An arginine near the end of a helix is the landmark of this site on adenylate kinase from the Patescibacteria group. The binder is a nanobody, numbered sequentially along its chain rather than by an antibody scheme. All structures and outcomes here are computed predictions, untested by experiment.

Target: MDTQQKHLFFFVGRIASGKETQCVQLAEKLGYTVFSTGGKFREIVASGSLLGNRIKADYERGLLMPSWVANYMLEEFLFNLAPEKGAIFEGSGRDVEQAKVIDEVCTWLGRSYTVLNLDVSEDEVVKRSLLRGRDSTDKDESVIRMRLAEYNRLTKPAIEYFQQLGKCININGEQTPVEVHEEVMRKVTEVLK

Starting nanobody: QVQLVESGGSLVQPGGSLRLSCAASGRFVDYYDMGWFRQAPGKEREFVAAISGRDGDTNYADSAKGRFTLSRDNTKNTVYLQMNSLKPDDTAVYYCAATLAGPYGFEEKYVTYWGQGTQVTVSS

In silico complex, binder last:
Amino acid sequence: MDTQQKHLFFFVGRIASGKETQCVQLAEKLGYTVFSTGGKFREIVASGSLLGNRIKADYERGLLMPSWVANYMLEEFLFNLAPEKGAIFEGSGRDVEQAKVIDEVCTWLGRSYTVLNLDVSEDEVVKRSLLRGRDSTDKDESVIRMRLAEYNRLTKPAIEYFQQLGKCININGEQTPVEVHEEVMRKVTEVLK
Amino acid sequence: QVQLVESGGSLVQPGGSLRLSCAASGRFVDYYDMGWFRQAPGKEREFVAAISGRDGDTNYADSAKGRFTLSRDNTKNTVYLQMNSLKPDDTAVYYCAATLAGPYGFEEKYVTYWGQGTQVTVSS
Repeated sequence: MDTQQKHLFFFVGRIASGKETQCVQLAEKLGYTVFSTGGKFREIVASGSLLGNRIKADYERGLLMPSWVANYMLEEFLFNLAPEKGAIFEGSGRDVEQAKVIDEVCTWLGRSYTVLNLDVSEDEVVKRSLLRGRDSTDKDESVIRMRLAEYNRLTKPAIEYFQQLGKCININGEQTPVEVHEEVMRKVTEVLK
Repeated sequence: QVQLVESGGSLVQPGGSLRLSCAASGRFVDYYDMGWFRQAPGKEREFVAAISGRDGDTNYADSAKGRFTLSRDNTKNTVYLQMNSLKPDDTAVYYCAATLAGPYGFEEKYVTYWGQGTQVTVSS
């Protein structure tokens, strides 16, 4: 079918990198929808479906969901995404297996995509995370560092996979939110030419 | 576009309690951090309290700690500011605010949407 398919965007980065903020701002600018893996899990747990009930305990403990559940939800979304509709993905590609599914499915569907990596150092992540939630009862530097170690083990190799494919663009995430958005828009505009 | 509608502003006696509500509607409202600023006559608008849209993290101004509690009902996209032990110095127009500046904190310069304000008056 000779339809001009809308280019897809995937935001990746460490916790507190600002990827959710940038994802929503880009979606507003492009008129795109947002697929949030975490949001989808929350929705399914709340639904009381068989799947929701099965994953509820692990979800409420903050555990990562199995890659094949995340892949199922991503695939379902992609298979139902009309070619003329764009989407921005947040929370996908958390490990190499998920990254391969993204590339294989998008390739099979003939959908082009770009991964936008919000690059923020570990020290800046710790600083942001501690300042943001200091009146909350559950912020702890050890938990933050555990999430950073998980990122290095699982997500960093996934980003490297996309880089080797030539599908990844780095964005300096250590700027103000306005400056980050300006860089995102500049690089997205170049991609969409 | 996000729209914010405040309610609950009233005249109360010192020591009294009041609950403000802010209902948010629009695209991506659940991604926005929401909170309250206030502006007393002749003063600059100041931060009161904020709550994160996605994880519920809270932050309070020193003047609010221990007296005010901010909560969020994500099914209604509504935040509530429970104000206890009210003092005449709390008299102000209270503005609901929404921002996507998550990792950068809830600062006035990052606010994207403002409500129209609701008047709280604590009689002296």

That arginine is the target's Arg132. Mutations always refer to the binder, and the starting design is the first running best.

## Variant 1

What does p.Asp55Leu/p.Leu100Ile/p.Tyr104Phe do?

Result: It is predicted to weaken binding greatly, with no reliable placement on the target. Leucine cannot keep Asp55's salt bridge to target Arg132, but two CDR3 residues change alongside it.

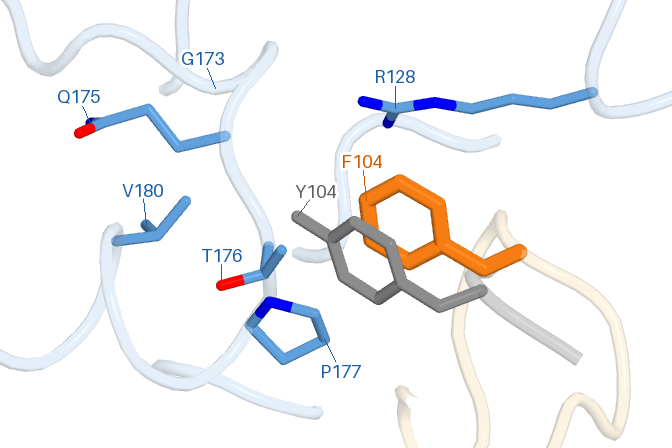
Position 104 as tyrosine (old, gray) and phenylalanine (new, orange), near target Arg128, Thr176 and Pro177 (blue). Here and below, any dashes link polar atoms that lie close in one sampled model; the description keeps to bonds found in a majority of the models.

## Variant 2

And p.Tyr104Phe alone?

Result: Predicted binding weakens, and the pose is uncertain. This CDR3 tyrosine rests against target Arg128, Thr176 and Pro177, contacts that do not explain why its hydroxyl matters.

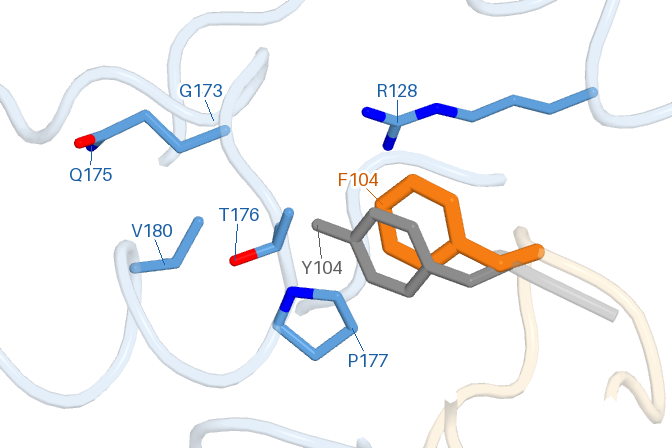
p.Tyr104Phe beside target Arg128, Thr176 and Pro177.

## Variant 3

How does p.Tyr32Pro/p.Asp55Leu/p.Gly102Leu/p.Pro103Glu fare?

Result: Binding is predicted to weaken sharply, without a dependable pose. Asp55 again loses its charge, while Gly102, whose backbone bonds to target Arg132, gains bulk. Either might contribute.

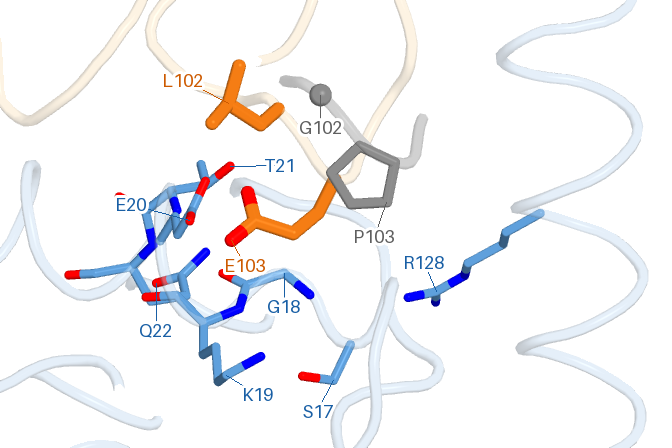
p.Gly102Leu/p.Pro103Glu laid onto the earlier pose, near target Gly18, Thr21 and Arg128.

## Variant 4

What follows from p.Phe28Met/p.Ser52Arg/p.Asp55Tyr/p.Gly56Tyr?

Result: A large weakening is predicted, and no clear complex emerges. Ser52 and Asp55 both bond to target Arg132, so adding a positive charge while removing a negative one may repel it.

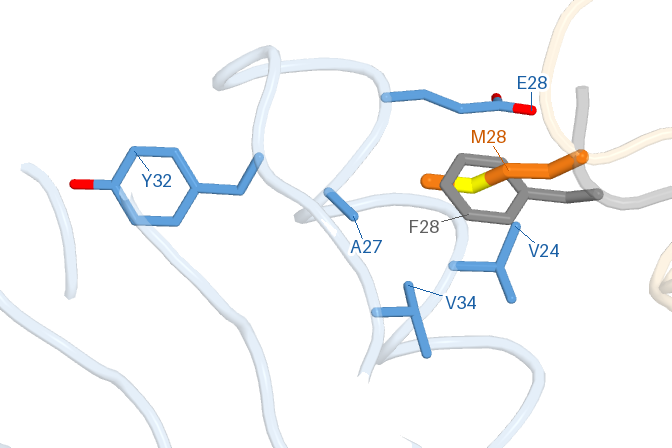
p.Phe28Met beside target Val24, Ala27, Glu28 and Val34.

## Variant 5

What about p.Arg27Phe/p.Tyr32Arg/p.Thr58Tyr?

Result: Predicted binding is much weaker, and the placement is doubtful. Phenylalanine cannot reproduce Arg27's hydrogen bond to the backbone of target Tyr32, though no mutation is isolated.

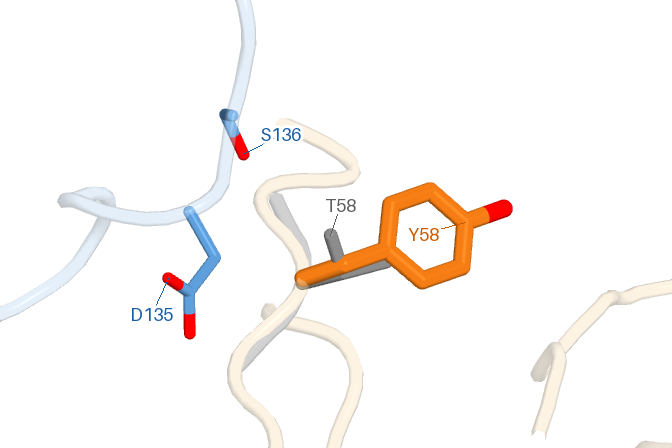
p.Thr58Tyr laid onto the earlier pose, near target Asp135 and Ser136.

## Variant 6

What happens with p.Phe28Lys?

Result: It is predicted to weaken binding severely, leaving no trustworthy pose. This CDR1 ring covers target Val24, Ala27, Glu28 and Val34. A flexible, charged chain probably suits that largely nonpolar patch poorly.

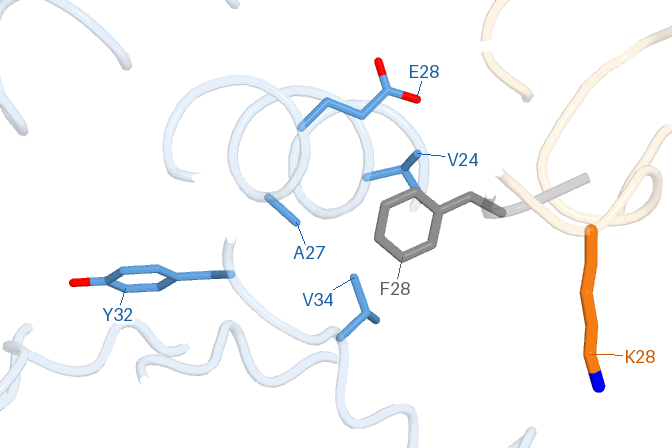
p.Phe28Lys beside target Val24, Ala27, Glu28 and Val34.

## Variant 7

Where does p.Phe28Leu/p.Asp57Lys/p.Tyr104Asp lead?

Result: Binding is predicted to weaken greatly, with the pose unresolved. Two contacting rings disappear, and Asp57's salt bridge to target Lys139 becomes a potential repulsion.

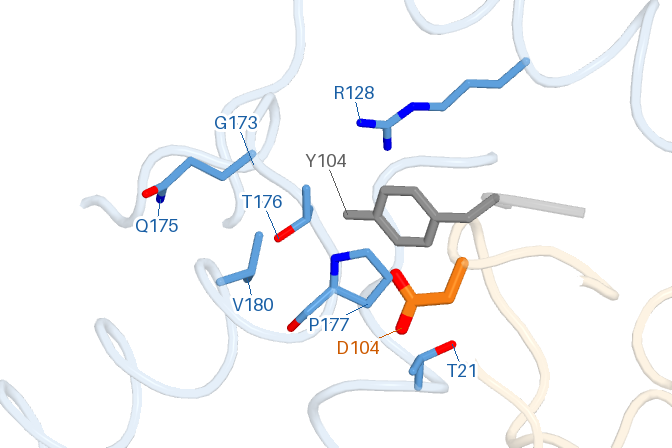
p.Tyr104Asp laid onto the earlier pose, near target Arg128, Thr176 and Pro177.

## Variant 8

What does p.Pro103Tyr do in CDR3?

Result: It is predicted to strengthen binding and becomes the running best. Proline touches target Ala16 and Gly18. Tyrosine keeps Ala16, reaches Arg128 and Arg132, and hydrogen bonds to the latter. A broad ring with a polar tip plausibly suits these long side chains. Binder Ser52 meanwhile trades its hydrogen bond to target Arg132 for packing.

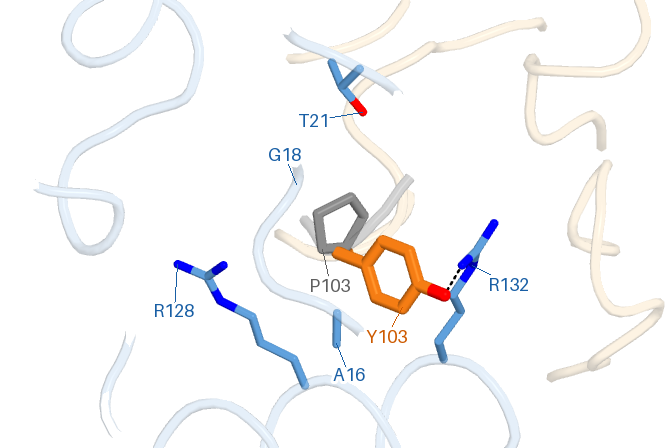
p.Pro103Tyr among target Ala16, Gly18, Arg128 and Arg132.

## Variant 9

How does p.Arg54Tyr/p.Thr58Ile/p.Asn59Asp/p.Ala101Gln compare?

Result: Predicted binding weakens steeply, and no convincing pose remains. Tyrosine cannot supply Arg54's salt bridge to target Glu90, and aspartate cannot donate Asn59's hydrogen bond to the target Arg132 backbone. The cause remains open.

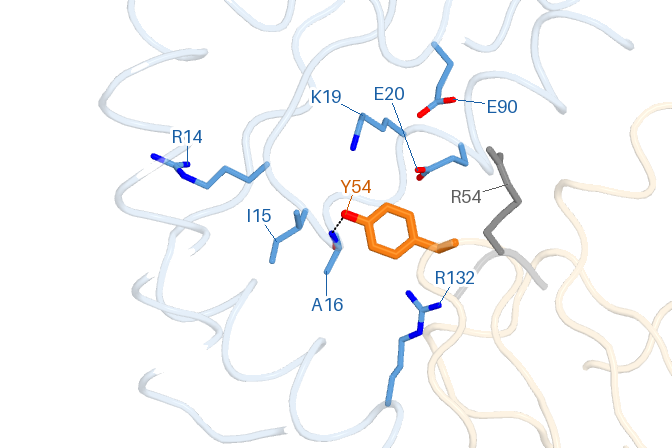
p.Arg54Tyr near target Glu20, Glu90 and Arg132.

## Variant 10

What comes of p.Ser52Met/p.Ala101Gly/p.Gly102Ser/p.Thr112Asp?

Result: The set is predicted to strengthen binding and is carried forward. Met52 lies against target Arg132, as serine did, and position 102 regains a backbone hydrogen bond to it. Gly101 only grazes target Pro177, and Asp112 makes no lasting contact. Binder Tyr103 leaves Arg132 and bonds to the target Gln175 backbone, while Asp57 and Asn59 gain hydrogen bonds. Credit belongs to the group.

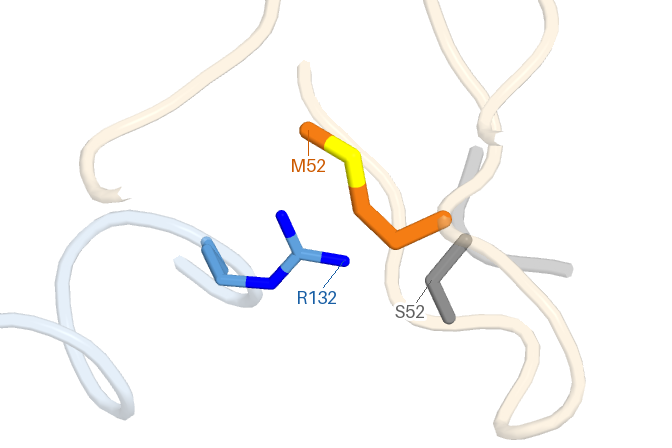
p.Ser52Met beside target Arg132.

## Variant 11

What is the effect of p.Tyr31Ser?

Result: Much weaker binding is predicted, with no secure placement. This CDR1 tyrosine lies against target Glu20 and Val24 and hydrogen bonds to Glu90. Serine keeps a hydroxyl but probably lacks the reach and surface for either job.

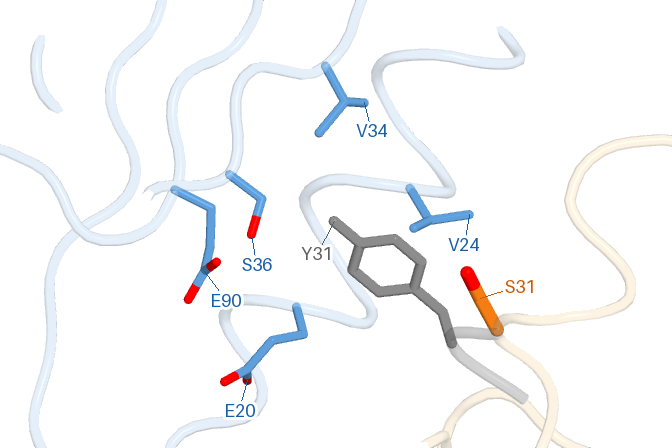
p.Tyr31Ser among target Glu20, Val24 and Glu90.

## Variant 12

And p.Leu100Arg/p.Gly101Ala/p.Tyr103Pro/p.Lys109Asp?

Result: These are predicted to weaken binding. Arg100 gains a salt bridge to target Glu28 but gives up leucine's contacts with Thr21 and Val24. Pro103 loses target Thr176 and the Gln175 hydrogen bond, consistent with the earlier preference for tyrosine.

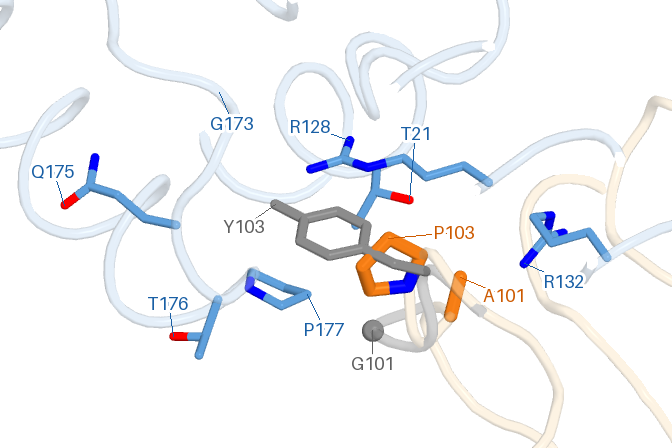
p.Gly101Ala/p.Tyr103Pro near target Thr21, Arg128, Gln175 and Pro177.

## Variant 13

What does p.Asp33Ser/p.Thr99Gly/p.Gly101Ala bring?

Result: Predicted binding strengthens, making this the running best. Ala101 settles against target Pro177, and binder Tyr31 and Asp57 add packing with target Glu90 and Arg132, respectively. Yet Ser33 forfeits a salt bridge to Arg132, and position 99 has no steady contact before or after, so contacts explain the gain only partly.

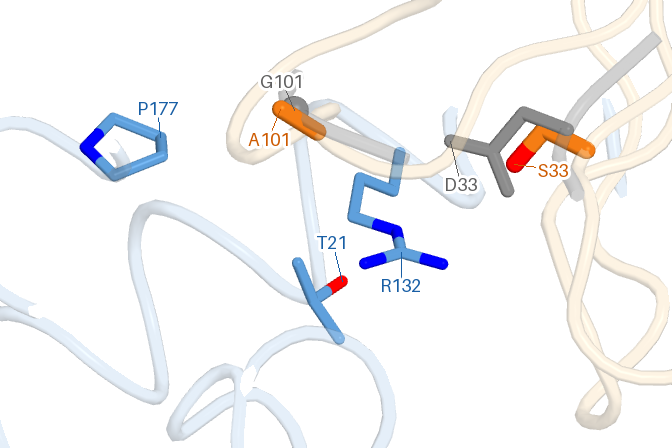
p.Asp33Ser/p.Gly101Ala near target Thr21, Arg132 and Pro177.

## Variant 14

How does p.Tyr31Val/p.Asp55Asn/p.Asp57Tyr/p.Tyr104Pro fare?

Result: It is predicted to weaken binding drastically, without a credible pose. The acids that pair with target Arg132 and Lys139 vanish, as does Tyr31's ring. So does Tyr104, which in the running best bonds to target Glu124 and lies along Lys127, Arg128 and Leu131.

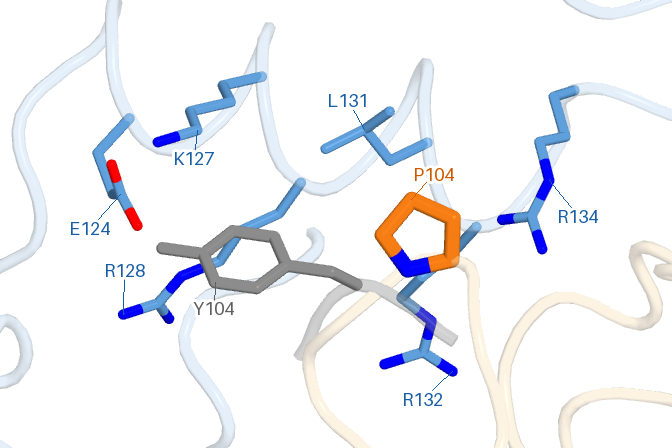
p.Tyr104Pro laid onto the earlier pose, near target Glu124, Lys127, Arg128 and Leu131.

## Variant 15

What happens with p.Arg54Pro/p.Thr58Asp/p.Tyr104Leu/p.Gly105Pro?

Result: Predicted binding is essentially unchanged, and the running best stays. Pro54 loses bonds to target Ser36 and Glu90 but removes a positive charge near Arg42, which now pairs with binder Asp55. Binder Tyr31 also loses Glu90, and position 58 loses Ser136. Leu104 meets target Arg128 and Pro177, while Pro105 covers Leu131. Gains may offset losses.

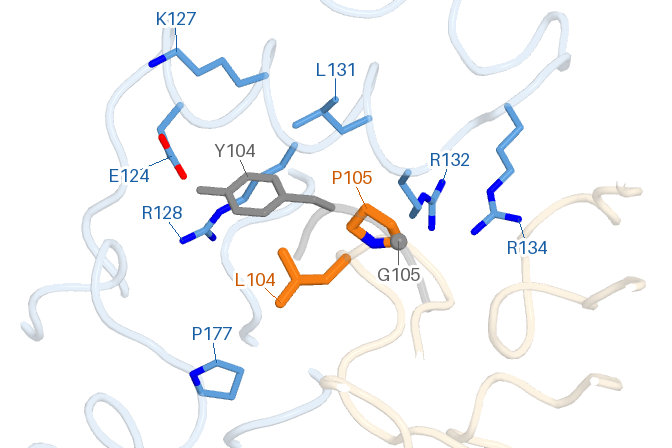
p.Tyr104Leu/p.Gly105Pro near target Arg128, Leu131 and Pro177.

## Variant 16

What about p.Tyr31Phe/p.Asp57Asn/p.Leu100Ile?

Result: Binding is predicted to weaken greatly. Phe31 still touches target Glu20 and Val24 but cannot hydrogen bond to Glu90. Asn57 exchanges the salt bridge to target Lys139 for a hydrogen bond to Ser136, while Ile100 keeps leucine's contacts. The two polar losses together are a plausible cause.

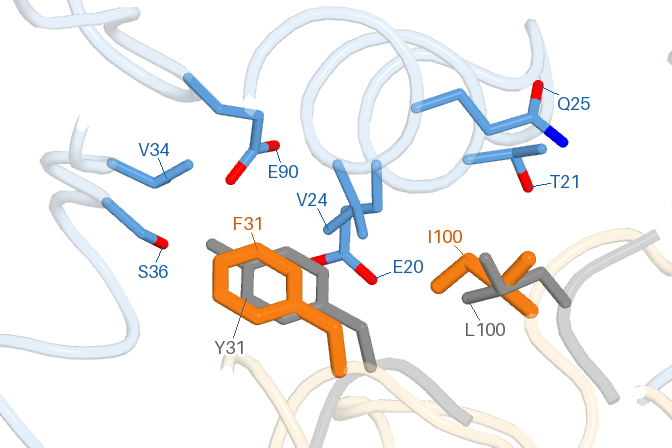
p.Tyr31Phe/p.Leu100Ile near target Glu20, Thr21, Val24 and Glu90.

## What does this target want?

The overall best is variant 13, carrying p.Asp33Ser/p.Ser52Met/p.Thr99Gly/p.Gly102Ser/p.Pro103Tyr/p.Thr112Asp. It has a confidently modelled interface and is predicted to bind far more strongly than the start.

Final nanobody: QVQLVESGGSLVQPGGSLRLSCAASGRFVDYYSMGWFRQAPGKEREFVAAIMGRDGDTNYADSAKGRFTLSRDNTKNTVYLQMNSLKPDDTAVYYCAAGLASYYGFEEKYVDYWGQGTQVTVSS

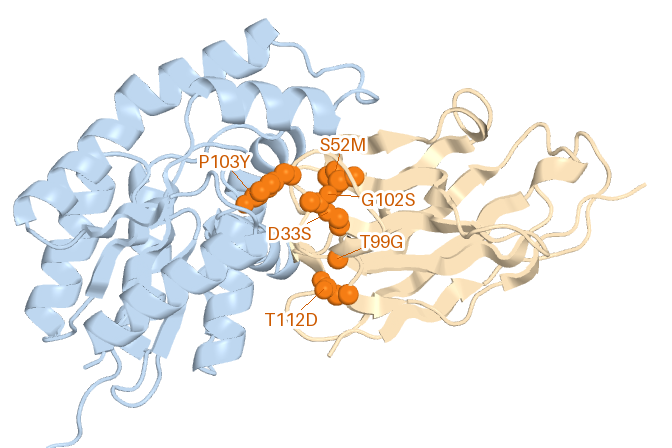
The final complex, target pale blue and binder pale orange, with side chains that differ from the start as orange spheres.

The predictions favor aromatic binder residues: Phe28 on the patch around target Val24, Tyr31 reaching Glu90, and Tyr103 against Arg128 and Pro177. Single mutations support all three. They also support Tyr104 over phenylalanine, although leucine is tolerated there in combination.

Around target Arg132, the favored design offers Met52 for packing, Asp55 for charge, and hydrogen bonds from Asn59 and Ser102. Binder Asp57 pairs with target Lys139, Leu100 touches Val24, and a small Ala101 fits Pro177, though none is tested alone.

The predictions argue against charging position 28, shrinking position 31 and, less directly, removing the acids at 55 and 57. A salt bridge alone is no guarantee: one variant gains one and is predicted to bind more weakly, while another loses one and is predicted to bind more strongly.